The target is a VOC domain-containing protein from Sphingomonadales.

Target sequence: MAALLAGNSVDVGIVTNNEDAMIGFYCGILGLSLAGEATLPNGARIRRIACGQSVLRLYIPPSPVQPRPDEHWSAVAGLRYCAMRIDNLATVVDDCRREGVTIVQDVVEPRAGVSAALIADPDGNVIELMQVGNGKQQAE

Starting nanobody, numbered sequentially along the chain: QVQLQESGGGLVQAGGSLRLSCAASGSISSKYAITWYRQAPGKQREWVATMNKVDNTNYASSVEGRFTLSRDNAKNTVYLQMNSLKPEDTAVYYCNLIYRPNVYWGQGTQVTVSS

Predicted structure:
């Protein structure tokens, strides 16, 4: 028996000790929308950040947990990065640079018609920003 | 420094309307996001609505269709228009401003909906 998917997306959970910095990055710099909050029975909180049809779920533990070791994303096995497909890659990367966001890999074109860059959130989690085609310009 | 001032709360009968304001002042040089939360006595904080920095809006299912966000950029103010109010909307409403890389909270404004 296979799983019957009720939706078209996968959500991602990010455990963090740095709630405000993470919200400032995803919502303040990248411009994603906060779209929900829950408190679990153990006192942990979840902040929901809408990313198209997917949700980034910031999990804030009831007490601080051990931070993730500072290692290159490709050096340790596991879930290591998330990708977002956007239409204004150059503009977003320029904004990130101005704001002091870590640029793990600057814009490259790994194949014709596809551009990508890697950035890091305040906890060092890697986000791939990917653009297919020429994209669109948006006002800030 | 950024400062927030909420206003517009009060007492209203069920079915009535109120408009909350979140006015931002201080060192704001670009667009920002506003999120509204509410907390009733003895309950946990509940997300209500978000206007992100490019004016896209999202609403909690409990308020969708009844509450509307709008922005006045000249006054650095975001409004929450609350229509068809119900007693279960009674809470302290908090404005939360997200302006890179920082997050700011207002002091809250009381909304009381009587039956």
């Amino acid at each position: 028996m296979a799983a019957l998917l009720a939706g078209n997306s996968v959500d991602v959970g990010i455990v963090t000790n740095n709630e405000d910095a993470m919200i400032g990055f995803y919502c303040g710099i990248l411009g994603l929308s906060l779209a929900g909050e829950a408190t679990l029975p153990n006192g942990a909180r979840i902040r929901r950040i809408a990313c198209g049809q997917s949700v980034l779920r910031l999990y804030i533990p009831p007490s601080p947990v051990q931070p993730r070791p500072d290692e290159h994303w490709s050096a340790v096995a596991g879930l290591r990065y998330c990708a977002m497909r956007i239409d204004n890659l150059a503009t977003v990367v320029d904004d990130c640079r101005r704001e002091g966001v870590t640029i793990v890999q600057d814009v490259v074109e790994p194949r014709a018609g596809v551009s990508a860059a890697l950035i890091a959130d305040p906890d060092g989690n890697v986000i791939e920003l990917m653009q297919v085609g020429n994209g669109k310009q948006q006002a800030e | 420094q950024v400062q927030l001032q909420e206003s517009g709360g009060g007492l209203v009968q069920a079915g009535g309307s109120l408009r909350l304001s979140c006015a931002a002042s201080g060192s704001i040089s670009s667009k920002y996001a506003i999120t509204w939360y509410r907390q009733a006595p003895g309950k946990q904080r509940e997300w209500v609505a978000t206007m992100n920095k490019v004016d896209n809006t999202n609403y909690a299912s409990s308020v969708e269709g009844r509450f509307t966000l709008s922005r006045d950029n000249a006054k650095n103010t975001v409004y929450l228009q609350m229509n068809s109010l119900k007693p279960e909307d009674t809470a302290v409403y908090y404005c939360n401003l997200i302006y890179r890389p920082n997050v700011y909270w207002g002091q809250g404004t009381q909304v009381t909906v009587s039956s």

All structures and binding changes here are computed predictions, not laboratory measurements.

The first mutant combines I98S and V103R in the binder's CDR3. Ile98 rests against the target's Ile23, Cys27 and Leu34, and Val103 against its Asp20 and Ile23. Predicted affinity is much lower than for the starting design, and no reliable complex emerges. Both mutations put polar groups on a largely hydrophobic patch, which probably costs packing.

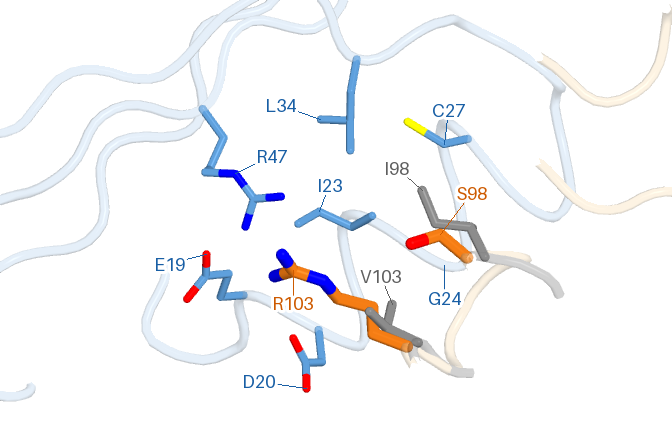
I98S and V103R overlaid on the earlier pose near target Asp20, Ile23, Cys27 and Leu34, with old side chains gray, new ones orange and target residues blue. Only one of the repeated predictions is pictured each time, with dashes for its possible hydrogen bonds; the description keeps to bonds found in a majority of the models.

Next, V54Y changes a CDR2 residue with no lasting target contact, while I98W enlarges the side chain on that same patch. The pair is computed to be strongly unfavorable, with no dependable binding mode. Tryptophan is hydrophobic but may be too bulky here, although Tyr54 could also contribute.

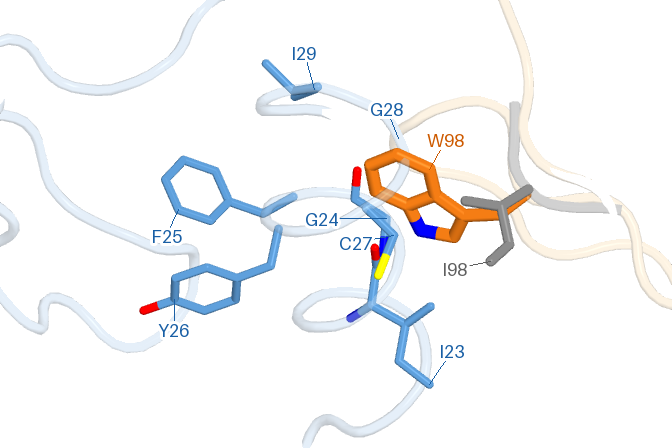
I98W overlaid on the earlier pose near target Ile23, Gly24 and Cys27.

K31N, N52A and V54K follow together. Lys31 in CDR1 hydrogen-bonds to the backbone of target Glu140, Asn52 in CDR2 bonds to target Ser33 and the Gly31 backbone, and Val54 has no regular partner. Predicted affinity is far lower, and the binder's placement is uncertain. Alanine cannot make asparagine's side-chain hydrogen bonds, one plausible cause among the three changes.

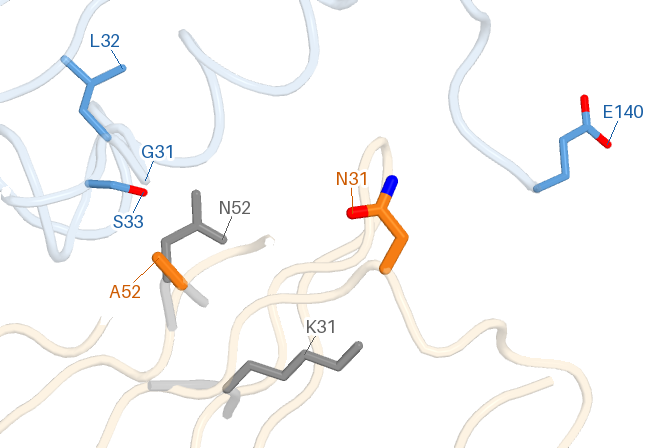
N52A and K31N with target Gly31, Ser33 and Glu140.

T35V alters a CDR1 residue lying against target Leu34. It comes with K53I in CDR2, where lysine touches target Gly31 and hydrogen-bonds to the backbone of Gly28 and Ile29. Predicted affinity is higher, making this the running best. Val35 and Ile53 keep the packing, though the lysine's hydrogen bonds are gone. Swapping a hydroxyl for a methyl beside leucine may help, but neither mutation is tested alone.

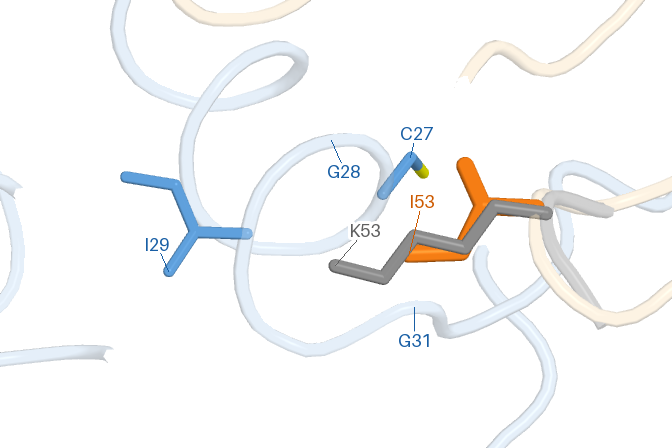
K53I with target Gly28, Ile29 and Gly31.

On this background, N52T shortens the partner of target Gly31 and Ser33. R100S removes a CDR3 arginine that lies along target Gly28 and Ile29 and forms a salt bridge with Glu99. The mutant is computed to be highly unfavorable and finds no convincing pose. Threonine may be unable to reproduce asparagine's bonds, and the arginine's share of the loss is unknown.

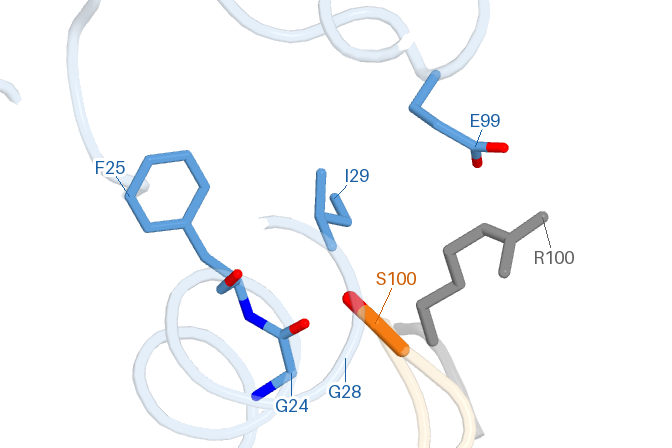
R100S overlaid on the earlier pose near target Gly28, Ile29 and Glu99.

T50A and I98V each trim a side chain. Thr50 in CDR2 sits against target Ser33 and Leu34 and hydrogen-bonds to the latter's backbone, while Ile98 now touches target Ile23 and Cys27. Predicted affinity is much lower, with no trustworthy complex. Losing a hydroxyl and some packing at once may be too costly.

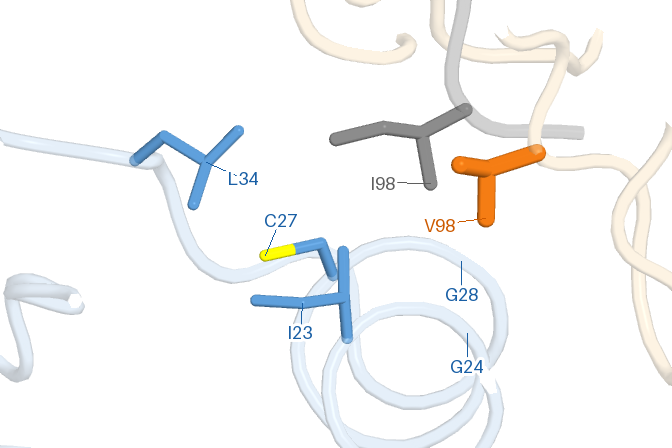
I98V with target Ile23, Cys27 and Leu34.

With N52R and V103A, the partner of target Gly31 and Ser33 grows, while the residue on target Asp20 and Ile23 shrinks. The combination is computed to be very unfavorable, leaving the pose unresolved. Arginine may be too long for the close hydrogen bonds, and alanine would cover less of the target's helix.

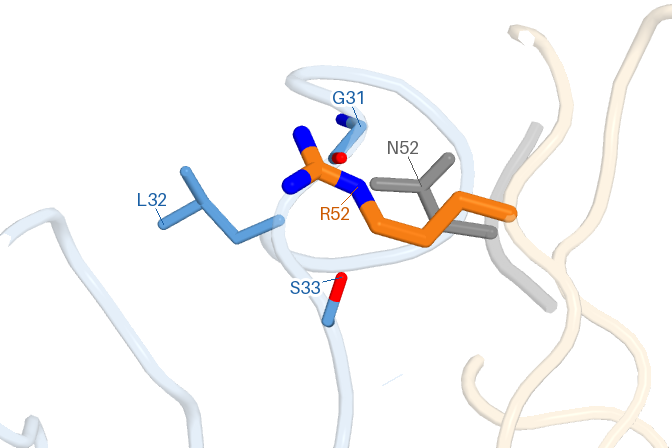
N52R overlaid on the earlier pose near target Gly31, Leu32 and Ser33.

N52D gives that same CDR2 position a negative charge, and N96S changes a CDR3 residue that only grazes target Arg47. Predicted affinity is far lower, despite a new salt bridge from binder Arg100 to target Asp95. Asp52 still bonds to target Ser33 but no longer to the Gly31 backbone, and Ser96 makes no consistent contact. Aspartate lacks asparagine's amide donor, which could explain the missing bond.

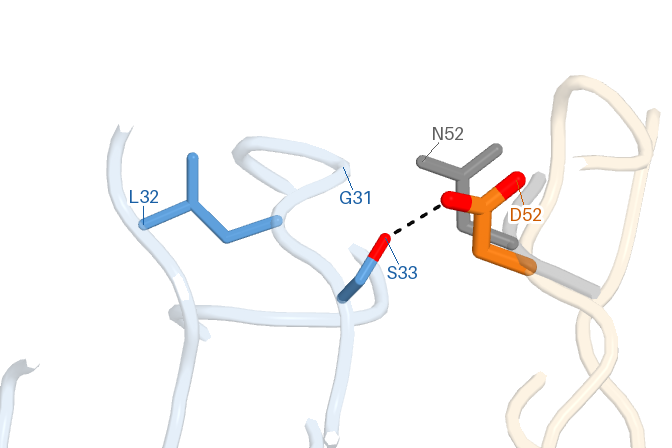
N52D with target Gly31, Leu32 and Ser33.

T50G removes the side chain beside target Ser33 and Leu34, while I98Y places a ring where isoleucine meets target Ile23 and Cys27. This mutant is computed to be strongly unfavorable and cannot be placed reliably. Glycine probably leaves a gap, and tyrosine, like tryptophan, may crowd the patch.

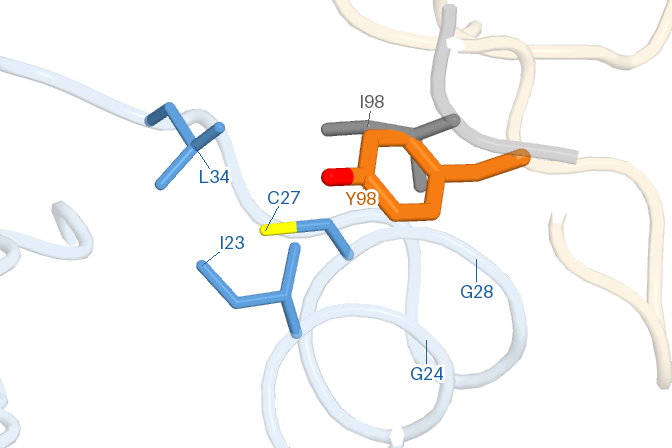
I98Y with target Ile23, Cys27 and Leu34.

The next mutant carries T50V, R100V and P101Y. Thr50 bonds to the target's Leu34 backbone, Arg100 pairs with its Glu99, and Pro101 in CDR3 brushes its Asp20 and Gly24. Predicted affinity is much lower, without a credible complex. Valine keeps threonine's shape but not its hydroxyl, so that bond may matter, though two loop changes cloud the comparison.

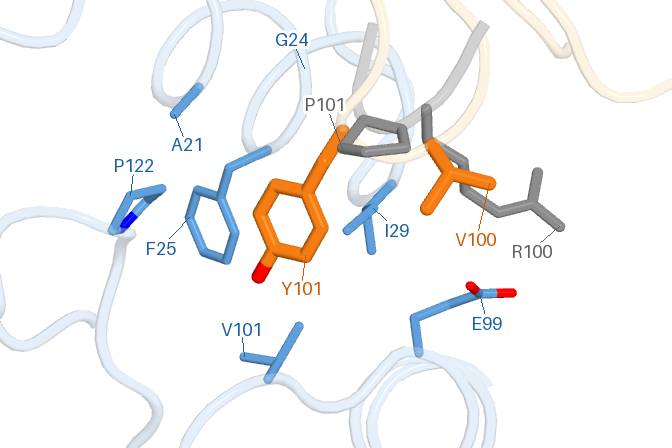
R100V and P101Y with target Gly24, Phe25, Ile29 and Glu99.

I34M in CDR1 and T57L in CDR2 change residues with no persistent target contact, while R100G removes the salt bridge to target Glu99. The trio is computed to be favorable and becomes the running best. Met34 and Leu57 stay clear of the target, and Gly100 only skims its Gly24, Gly28 and Ile29. The contacts do not explain the gain, but the salt bridge appears dispensable.

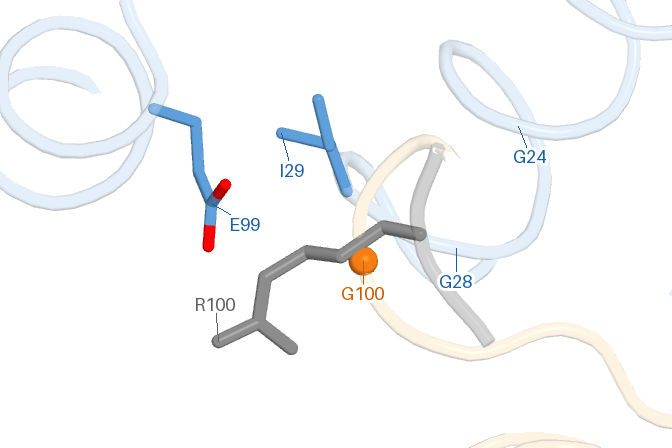
R100G with target Gly24, Gly28, Ile29 and Glu99.

N52S then shortens the partner of target Gly31 and Ser33, and G100H adds a ring at the lightly touching glycine. Predicted affinity is lower than for the running best. His100 packs against target Gly24 and Ile29, and binder Ile53 gains target Gly28, but Ser52 touches Ser33 without either hydrogen bond. Those lost bonds probably outweigh the added packing.

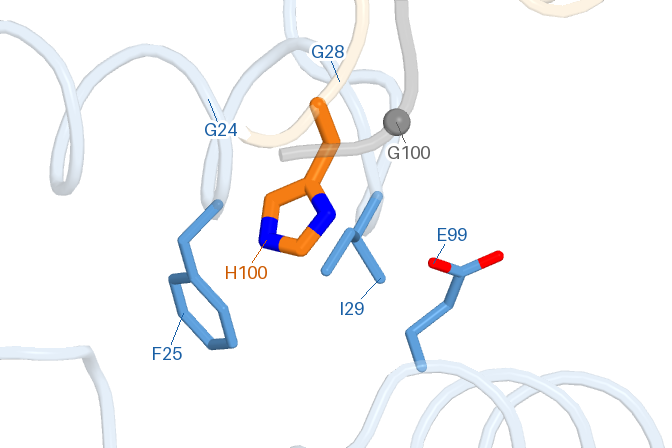
G100H with target Gly24, Gly28 and Ile29.

T50V returns with N96R and P101N. Thr50 still bonds to the target's Leu34 backbone, Asn96 grazes its Leu34 and Arg47, and Pro101 brushes its Asp20, Gly24, Ile29 and Glu99. The set is computed to be highly unfavorable, and no clear pose results. The missing hydroxyl is again a suspect, as is repulsion between the new arginine and target Arg47.

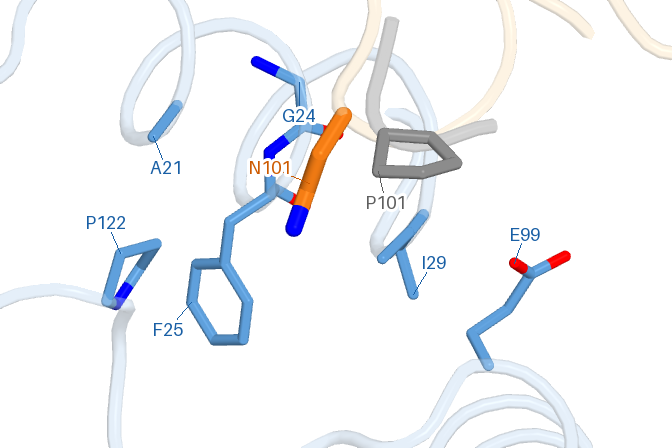
P101N overlaid on the earlier pose near target Gly24, Ile29 and Glu99.

I53V and I98V trim the isoleucines touching target Gly31 and target Ile23 and Cys27, respectively, while P101R replaces the loosely contacting proline. Predicted affinity is lower. Both valines keep their partners, and Arg101 reaches target Ile29 and hydrogen-bonds to the backbone of target Glu99 and Gly100. The smaller valines may pack less snugly, but the contacts show no clear cause.

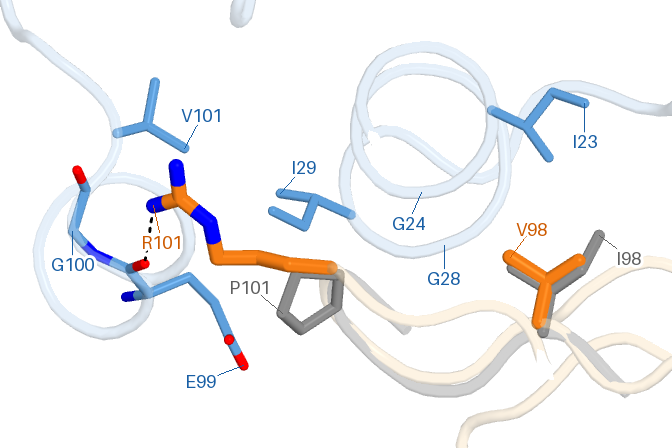
I98V and P101R with target Ile23, Ile29, Glu99 and Gly100.

G100R and P101W replace two CDR3 neighbors that make only glancing contacts around target Gly24 and Ile29. Predicted affinity is higher, and both are carried into the running best. Arg100 restores the salt bridge to target Glu99. Trp101 lies against target Phe25, Ile29 and Val101 and hydrogen-bonds to the Glu99 backbone. Its large ring plausibly covers hydrophobic surface that proline leaves exposed, although the two mutations cannot be credited separately.

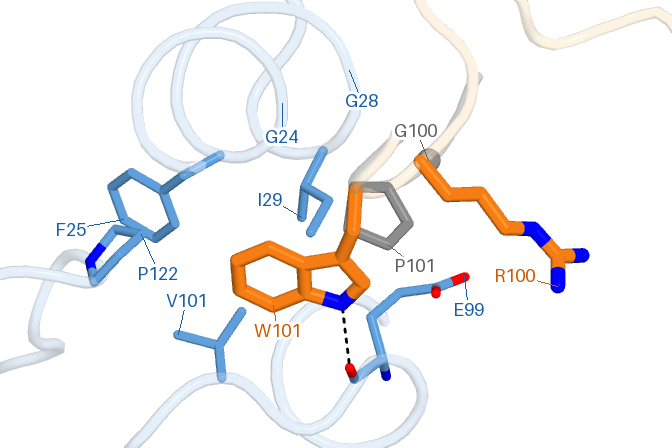
P101W and G100R with target Phe25, Ile29, Glu99 and Val101.

T50W, N96M and R100W replace the residues that respectively bond to the target's Leu34 backbone, graze its Leu34 and Arg47, and pair with its Glu99. Together they are computed to be very unfavorable, with no reliable binding mode. Tryptophan at 50 sacrifices the hydroxyl and probably crowds the target's strand, though the other mutations may contribute.

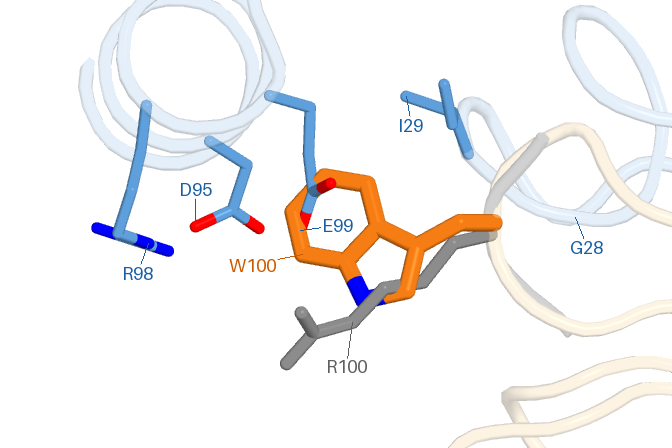
R100W overlaid on the earlier pose near target Ile29, Asp95 and Glu99.

The best design overall carries I34M, T35V, K53I, T57L and P101W, with the original arginine back at 100. Its predicted affinity is far higher than the starting design's, and its interface is modelled with confidence.

Final sequence: QVQLQESGGGLVQAGGSLRLSCAASGSISSKYAMVWYRQAPGKQREWVATMNIVDNLNYASSVEGRFTLSRDNAKNTVYLQMNSLKPEDTAVYYCNLIYRWNVYWGQGTQVTVSS

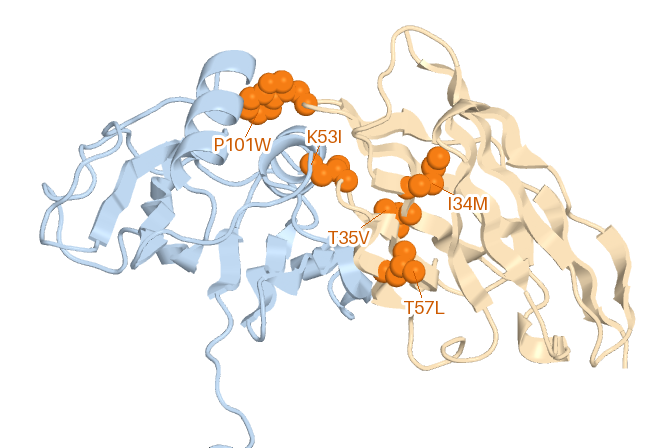
The final complex, with the target pale blue, the binder pale orange and side chains differing from the start as orange spheres.

The predictions favor a binder that pairs hydrogen bonds along the target's strand with fitted hydrophobic packing on its helix. At the strand, they favor threonine at binder position 50 for target Leu34, asparagine at 52 for target Gly31 and Ser33, and nonpolar Val35 and Ile53 nearby. The binder's framework Tyr37, Gln44, Arg45 and Trp47 extend this contact across target residues 35 to 39, but are never varied.

At the helix, the predictions favor medium-sized aliphatic residues, binder Ile98 and Val103, around target Ile23, and tryptophan at 101 reaching target Phe25, Ile29 and Val101. Binder position 100 can take arginine to pair with target Glu99, although glycine also appears in an improved design.

The main things to avoid are losing the hydrogen-bonding groups at binder positions 50 and 52, and making 98 smaller, polar or aromatic. Every mutant changing one of these three has lower predicted affinity, but each carries other mutations too, so the case rests on the repeated pattern.